Designing a minibinder against a PsbP C-terminal domain-containing protein

The target is a PsbP C-terminal domain-containing protein from unclassified Deltaproteobacteria.

Target sequence: MLAVVLSLVFTSTQLIAQNDGQPVVNDLLGVTVSPPEGWELVKLPGNDKSIASYRHAESGSQLEVIGTKLINSDMTQVFFDTFHQSLLGADFVEYSAATDTKIGAIDGKQTEYSFEHTGLKLRVVVFSFTKDDSAFLVIGYFEDAKRDTYYESLKSLVDQLKFS

Starting binder sequence: KKKKKKKKKKKKKKKKKKKEEFEEILERMAENSKEIFKPYKKRILKALSEGDRAAALQAFRELMQALLDTMEEFFDKIFAA

Co-folded model of the target and the binder:
Amino acid sequence: MLAVVLSLVFTSTQLIAQNDGQPVVNDLLGVTVSPPEGWELVKLPGNDKSIASYRHAESGSQLEVIGTKLINSDMTQVFFDTFHQSLLGADFVEYSAATDTKIGAIDGKQTEYSFEHTGLKLRVVVFSFTKDDSAFLVIGYFEDAKRDTYYESLKSLVDQLKFS
Amino acid sequence: KKKKKKKKKKKKKKKKKKKEEFEEILERMAENSKEIFKPYKKRILKALSEGDRAAALQAFRELMQALLDTMEEFFDKIFAA
Repeated sequence: MLAVVLSLVFTSTQLIAQNDGQPVVNDLLGVTVSPPEGWELVKLPGNDKSIASYRHAESGSQLEVIGTKLINSDMTQVFFDTFHQSLLGADFVEYSAATDTKIGAIDGKQTEYSFEHTGLKLRVVVFSFTKDDSAFLVIGYFEDAKRDTYYESLKSLVDQLKFS
Repeated sequence: KKKKKKKKKKKKKKKKKKKEEFEEILERMAENSKEIFKPYKKRILKALSEGDRAAALQAFRELMQALLDTMEEFFDKIFAA
């Protein structure tokens, strides 16, 4: 009886910690990610370039922060082109051309992609930028009809990135 | 003048060949990605046809994880070379 009660307490504590809003710190890439309000941190097993992943339980939308060290600046465009080609290979189409944007003081690009079949439409919104010798992708996955609602959370995530 | 023109033409030809090699690698990656992602796309569409939104979104997240894994493997090979 005591062991069962203790297990329930630990389970509750783990659930609260998963939703407690603590930042994710990546010392190698020098970035700190603050969770957007109402999003739940999730772990993507087996991917070492994923810094942080957040899921909005009600909508099923997801946000990803991806980063990597670059060997040299010539590889910056290759990193972004590889992601672009992977989306095209998954039958996403470019919804809008890349537009200039700001990530705090950092110059970057915002690009959008769509996937549509049988009346269902998905949207991917991508922020791409470099900081020092690292390249980053901050990505939002939404149902198309919910893009404008949950884009504000993606933008908040981007705006709250801190670099050391 | 003739020597300078030949050197510039040779440098331009080498730059063009390197660019074409890179574009070929990216195109081949895009074709291979179609086969890698195909089962996930089928799962997304099946789940949507059954009205199972949670299953569709799970398959979509797995597609994106497979995409990120594919990028990681590709970049590890490039950086190793």

All structures and binding outcomes here are computed predictions, and none comes from an experiment.

Round 1. Replacing L67S and F75V together in the binder's second helix is predicted to impair binding severely. In the starting design, L67 lies against target F83, S86 and L87, and F75 against target V78, F79 and T82. The variant cannot be placed reliably on the target. Both replacements shrink side chains that cover a largely hydrophobic helix face, which probably explains the loss, though this round cannot divide the blame.

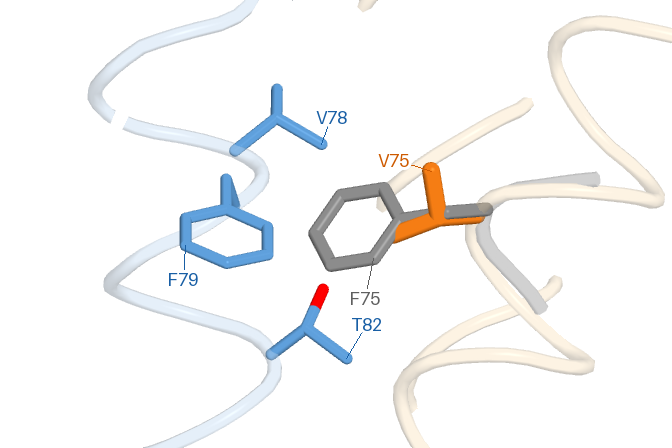
F75V beside target V78, F79 and T82, with the old side chain in gray, the new one in orange and target residues in blue. Dashes in these pictures mark polar contacts in a single prediction; the text goes by what most predictions agree on, which may be fewer bonds.

Round 2. With M64L, in the second helix, predicted affinity decreases. The methionine reaches target F83, L87 and Y141, whereas the leucine variant has no dependable modelled position. Both residues are hydrophobic, so shape may be the issue: flexible, unbranched methionine can fit where a branched side chain cannot.

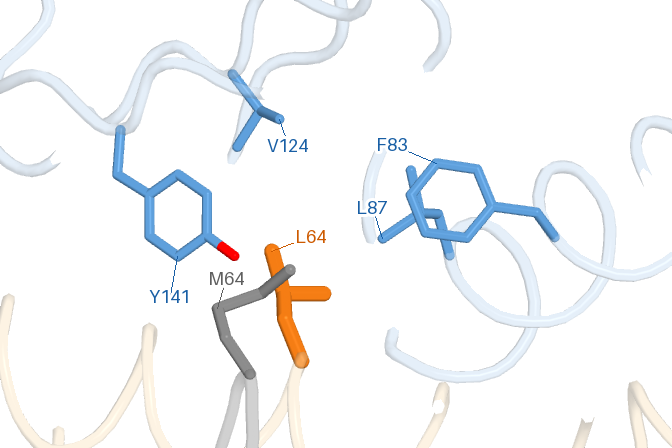
M64L with target F83, L87, V124 and Y141.

Round 3. The second-helix pair L63D and D69P gives a large predicted loss. Binder L63 normally touches target A90, and D69 hydrogen-bonds to target N47; the variant's placement is uncertain. Aspartate brings charge to a nonpolar contact, while proline lacks the backbone NH that a helix needs. Either could be responsible.

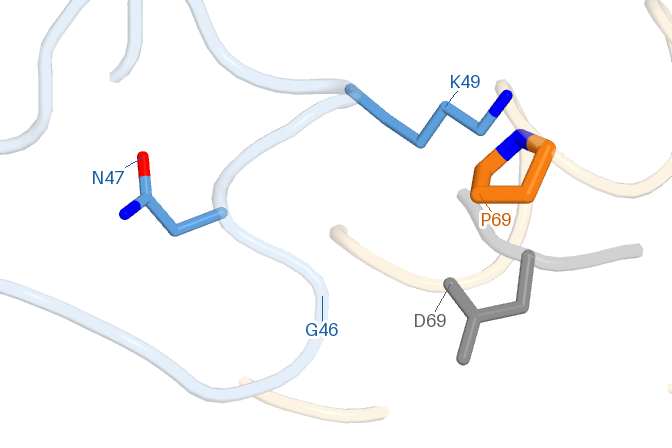
D69P with target G46, N47 and K49.

Round 4. A binder carrying L67N and I78F is predicted to bind more weakly. The original L67 meets target F83, S86 and L87, and I78, near the binder's end, meets target M75. No trustworthy arrangement emerges for the variant. Polar asparagine seems ill suited to the leucine's surroundings, but its effect cannot be separated from that of the bulkier phenylalanine.

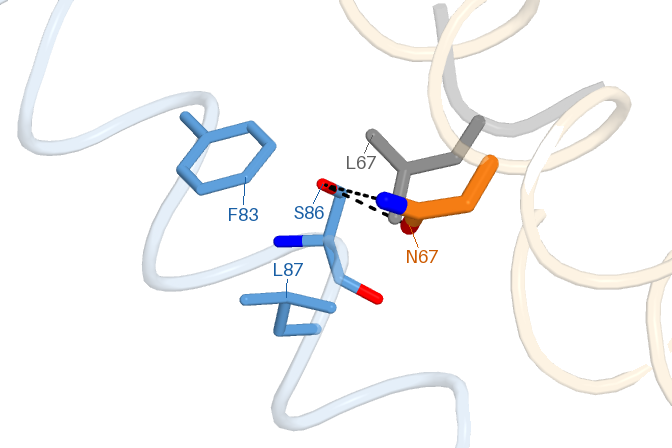
L67N with target F83, S86 and L87.

Round 5. L57S leaves predicted affinity essentially unchanged. This second-helix leucine only grazes target S59, and serine only grazes target E143, so there appears to be little contact to lose. The starting design remains the incumbent.

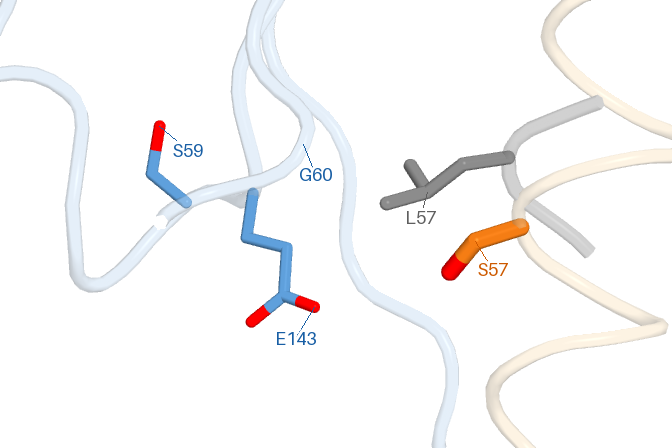
L57S with target S59, G60 and E143.

Round 6. L67S on its own is predicted to impair binding. The leucine's contacts with target F83, S86 and L87 give way to an uncertain placement, suggesting that a small polar residue cannot cover this patch. The loss is milder than in round 1, which implies that F75V did additional harm there.

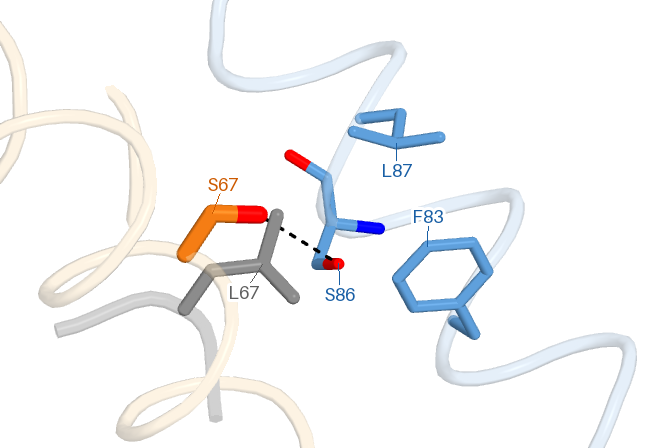
L67S with target F83, S86 and L87.

Round 7. Predicted affinity decreases with K41Y, in the first helix. The lysine rests against target A90 and D91 and forms a salt bridge with the latter. Neutral tyrosine cannot supply that charge pairing, a plausible cause, although the variant's position is too uncertain to show what the ring does.

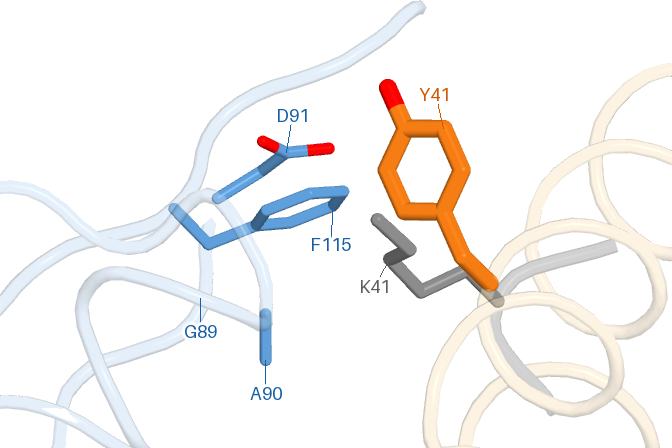
K41Y with target G89, A90, D91 and F115.

Round 8. F22R and Q65H together are predicted to improve binding. In the first helix, arginine keeps the phenylalanine's contact with target V78. In the second, Q65 merely brushes target L44, P45 and N47, whereas H65 settles against L44, D48, K49, S50 and E64 and hydrogen-bonds with N47, K49 and E64. Histidine can both donate and accept hydrogen bonds, which suits this polar region. The binder also shifts, bringing its I44 and L48 onto target F115 and easing its R61 away from the like-charged target R55. The histidine is an attractive explanation, but neither replacement is tested alone. Both enter the incumbent.

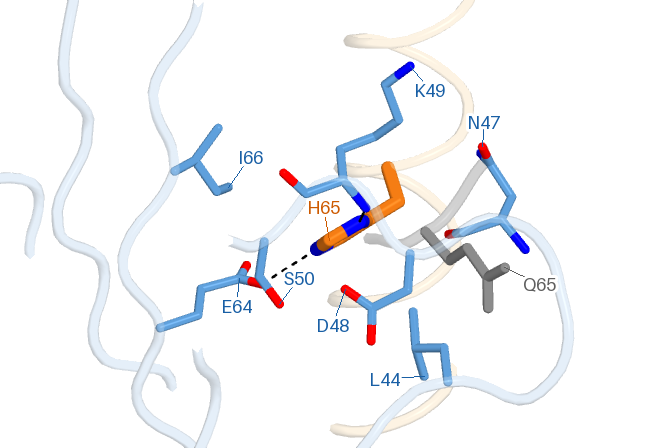
Q65H with target L44, N47, D48, K49, S50, E64 and I66.

Round 9. A30K, in the first helix, brings a predicted gain. Alanine has no lasting contact with the target, while the longer lysine lightly reaches target Q85, L88 and G89. Binder L26 also picks up target Q85. These modest additions may help seat the helix, though they explain the gain only in part. K30 is carried forward.

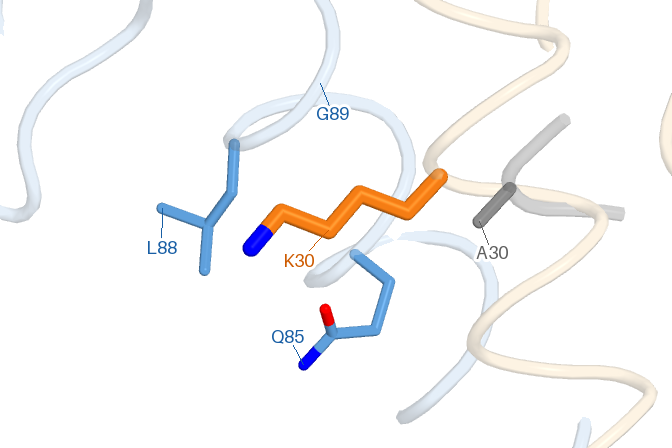
A30K with target Q85, L88 and G89.

Round 10. The L68A variant is predicted to bind far more weakly. In the incumbent, this second-helix leucine sits among target K49, I66 and F83; alanine makes only glancing contact with E64 and I66. The binder moves, and its I44 and L45 leave target F115. Truncation probably leaves a hydrophobic gap that new contacts elsewhere cannot offset.

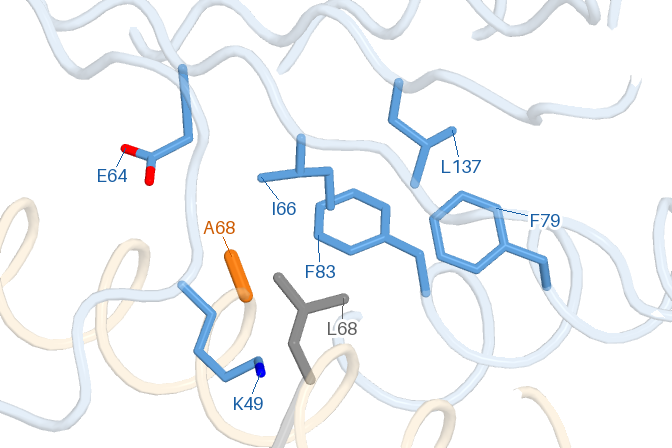
L68A with target K49, E64, I66, F79, F83 and L137.

Round 11. Combining L26H with M64W causes a large predicted loss. Binder L26 lies along target D81, T82 and Q85, but histidine hardly reaches T82. Tryptophan retains the methionine's contacts with target F83, L87, I139 and Y141 and adds V124, while binder L45 and L57 lose target F115 and Y141, respectively. The cause could be thinner contact at 26, crowding at 64, or both.

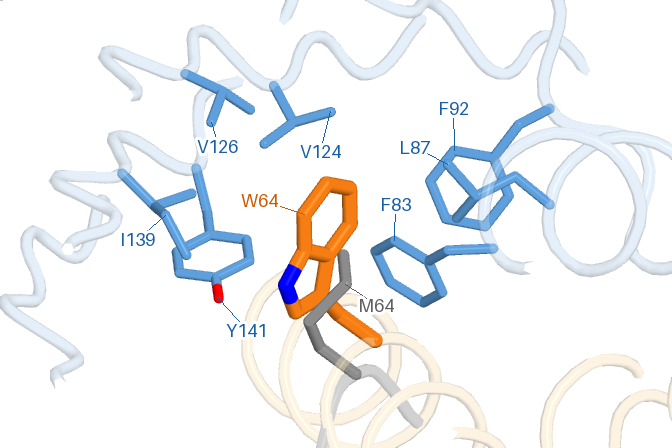
M64W with target F83, L87, V124, I139 and Y141.

Round 12. Q58E, in the second helix, makes no appreciable difference to predicted binding. Glutamine and glutamate both hydrogen-bond to target Q62, so the added charge seems tolerated without being useful. The incumbent keeps Q58.

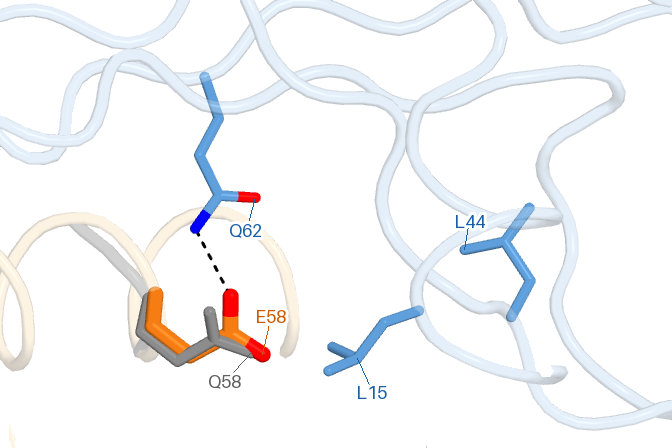
Q58E with target L15, L44 and Q62.

Round 13. Predicted affinity holds steady with K30N. Asparagine exchanges the lysine's light contacts with target Q85, L88 and G89 for hydrogen bonds to the side chain and backbone of Q85. Positive charge therefore seems unnecessary here, and either polar side chain may serve. K30 stays.

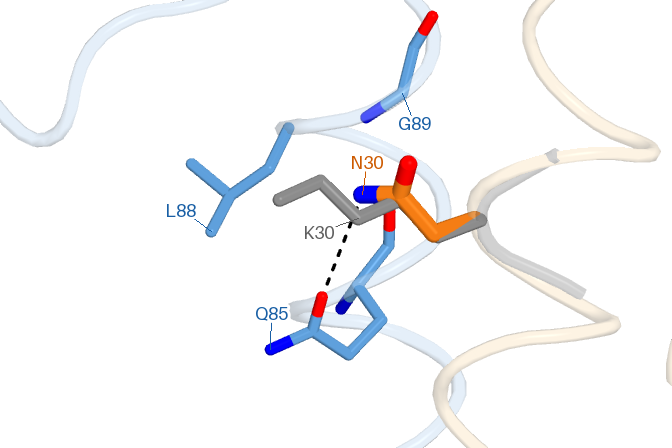
K30N with target Q85, L88 and G89.

Round 14. L26I is neutral for predicted binding and is not adopted. Isoleucine keeps the leucine's contacts with target T82 and Q85 but drops D81. A similarly sized aliphatic side chain apparently covers enough of this surface.

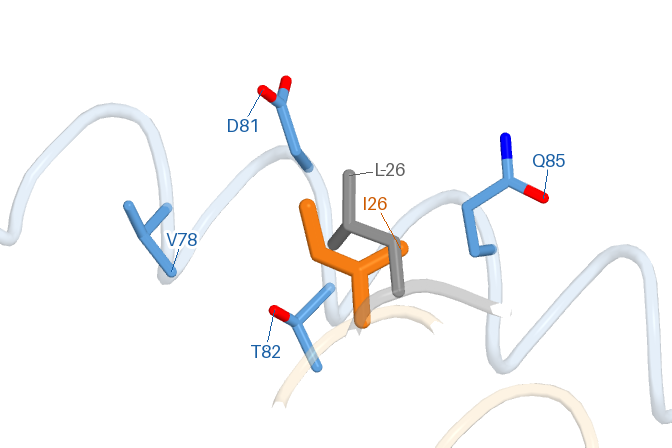
L26I with target V78, D81, T82 and Q85.

Round 15. With R61K, in the second helix, predicted affinity is about the same. The incumbent's arginine forms salt bridges with target D48 and E64 and hydrogen bonds with S50, S53 and Q62. Lysine keeps the bonds to S53 and Q62 and contact with target Y141, but loses the salt bridges. These may be worth little once the cost of displacing water is paid. R61 is retained.

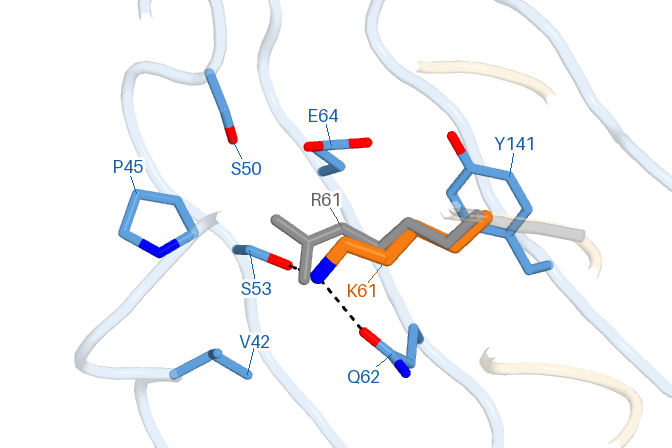
R61K with target S50, S53, Q62, E64 and Y141.

Round 16. L67Y is predicted to impair binding sharply. In the incumbent, the leucine contacts target S86. Tyrosine touches T82, F83 and S86 and hydrogen-bonds to the backbone of target F79 and F83, but the first helix pays a price: binder S33 loses target S86, and L26 loses Q85. The large ring may disturb the neighbouring fit. Together with round 6, this suggests that position 67 needs a medium-sized nonpolar residue.

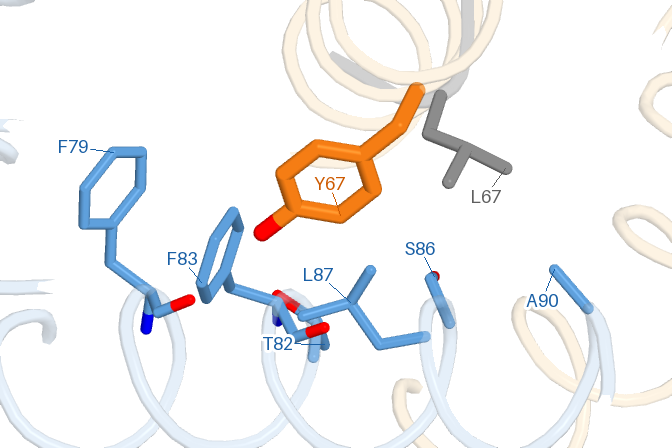
L67Y with target F79, T82, F83, S86, L87 and A90.

Round 17. With E72L, in the second helix, the binder is predicted to bind more tightly. Glutamate forms a salt bridge with target K49; leucine instead nestles against K49, I66, T68 and F79. Covering this partly hydrophobic patch is probably worth more than the charge pair. Elsewhere, binder K18 gains a salt bridge with target D74 and L57 reaches target L120, although L45 loses target F115 and H117. L72 joins the incumbent.

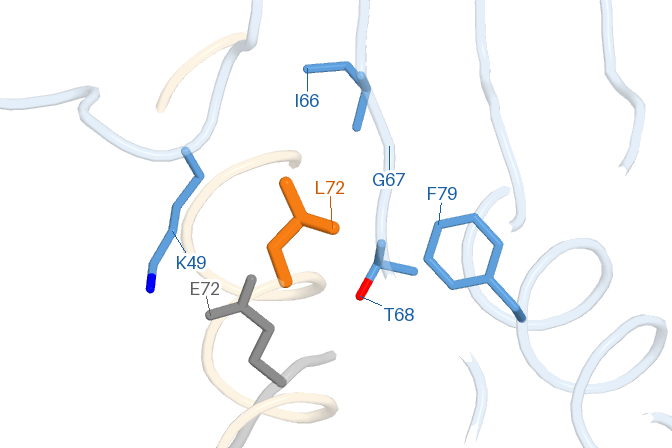
E72L with target K49, I66, G67, T68 and F79.

Round 18. Predicted affinity decreases when K17W and A56L are introduced together. Tryptophan in the first helix reaches target M75, where lysine had no stable contact, and leucine in the second firms up the alanine's faint contact with target L120. However, binder K18 loses its salt bridge with target D74, and L57 leaves target L120 and L122. The added bulk may displace better interactions, but neither replacement can be singled out.

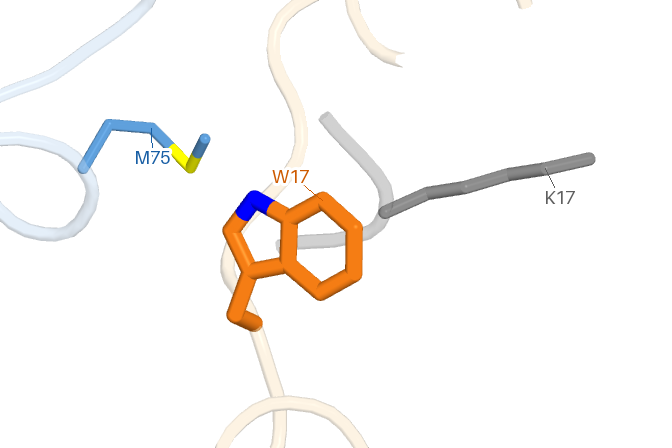
K17W near target M75, with the old binder superimposed on the new pose.

The best design is the incumbent from round 17, carrying F22R, A30K, Q65H and E72L. It is predicted to bind much more tightly than the starting design, and its interface is modelled with confidence.

Final binder sequence: KKKKKKKKKKKKKKKKKKKEEREEILERMKENSKEIFKPYKKRILKALSEGDRAAALQAFRELMHALLDTMLEFFDKIFAA

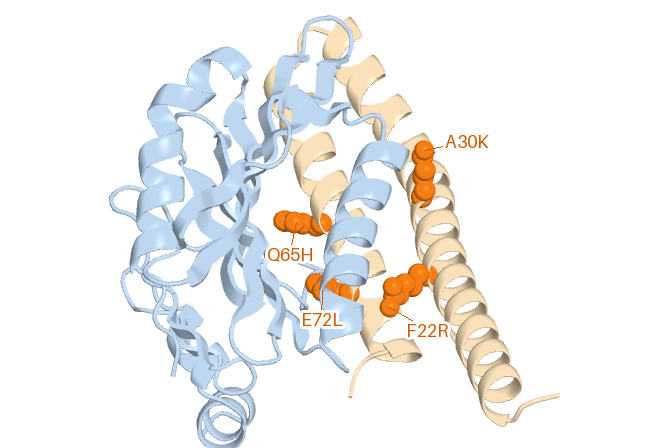
The final complex, with the target in pale blue, the binder in pale orange and side chains that differ from the start as orange spheres.

The predictions favor a well-fitted hydrophobic face on the binder's second helix, covering the target's helix around F79, F83 and L87 and its strand residues I66, I139 and Y141. The best-supported choices are flexible methionine at binder position 64 and leucine at 67, 68 and 72. Phenylalanine at 75 also appears to matter, while binder F60 and M71 extend this face in the model but are untested.

Around that core, the predictions favor lysine at binder position 41, opposite target D91, and a polar residue such as lysine or asparagine at 30, near target Q85. Histidine at 65, hydrogen-bonded to target Q62 and E64 in the final model, is favored in combination with arginine at 22. There is latitude at binder positions 26 (leucine or isoleucine), 58 (glutamine or glutamate) and 61 (arginine or lysine).

The changes to avoid, by these predictions, are shrinking binder L68, making L67 polar or aromatic, branching M64 and giving up the charge of K41. Proline within the helix and added tryptophans are suspect, though each is seen only alongside another replacement. New contacts or hydrogen bonds alone do not ensure a predicted gain: the target seems to reward side chains that fill the available space without unseating their neighbours.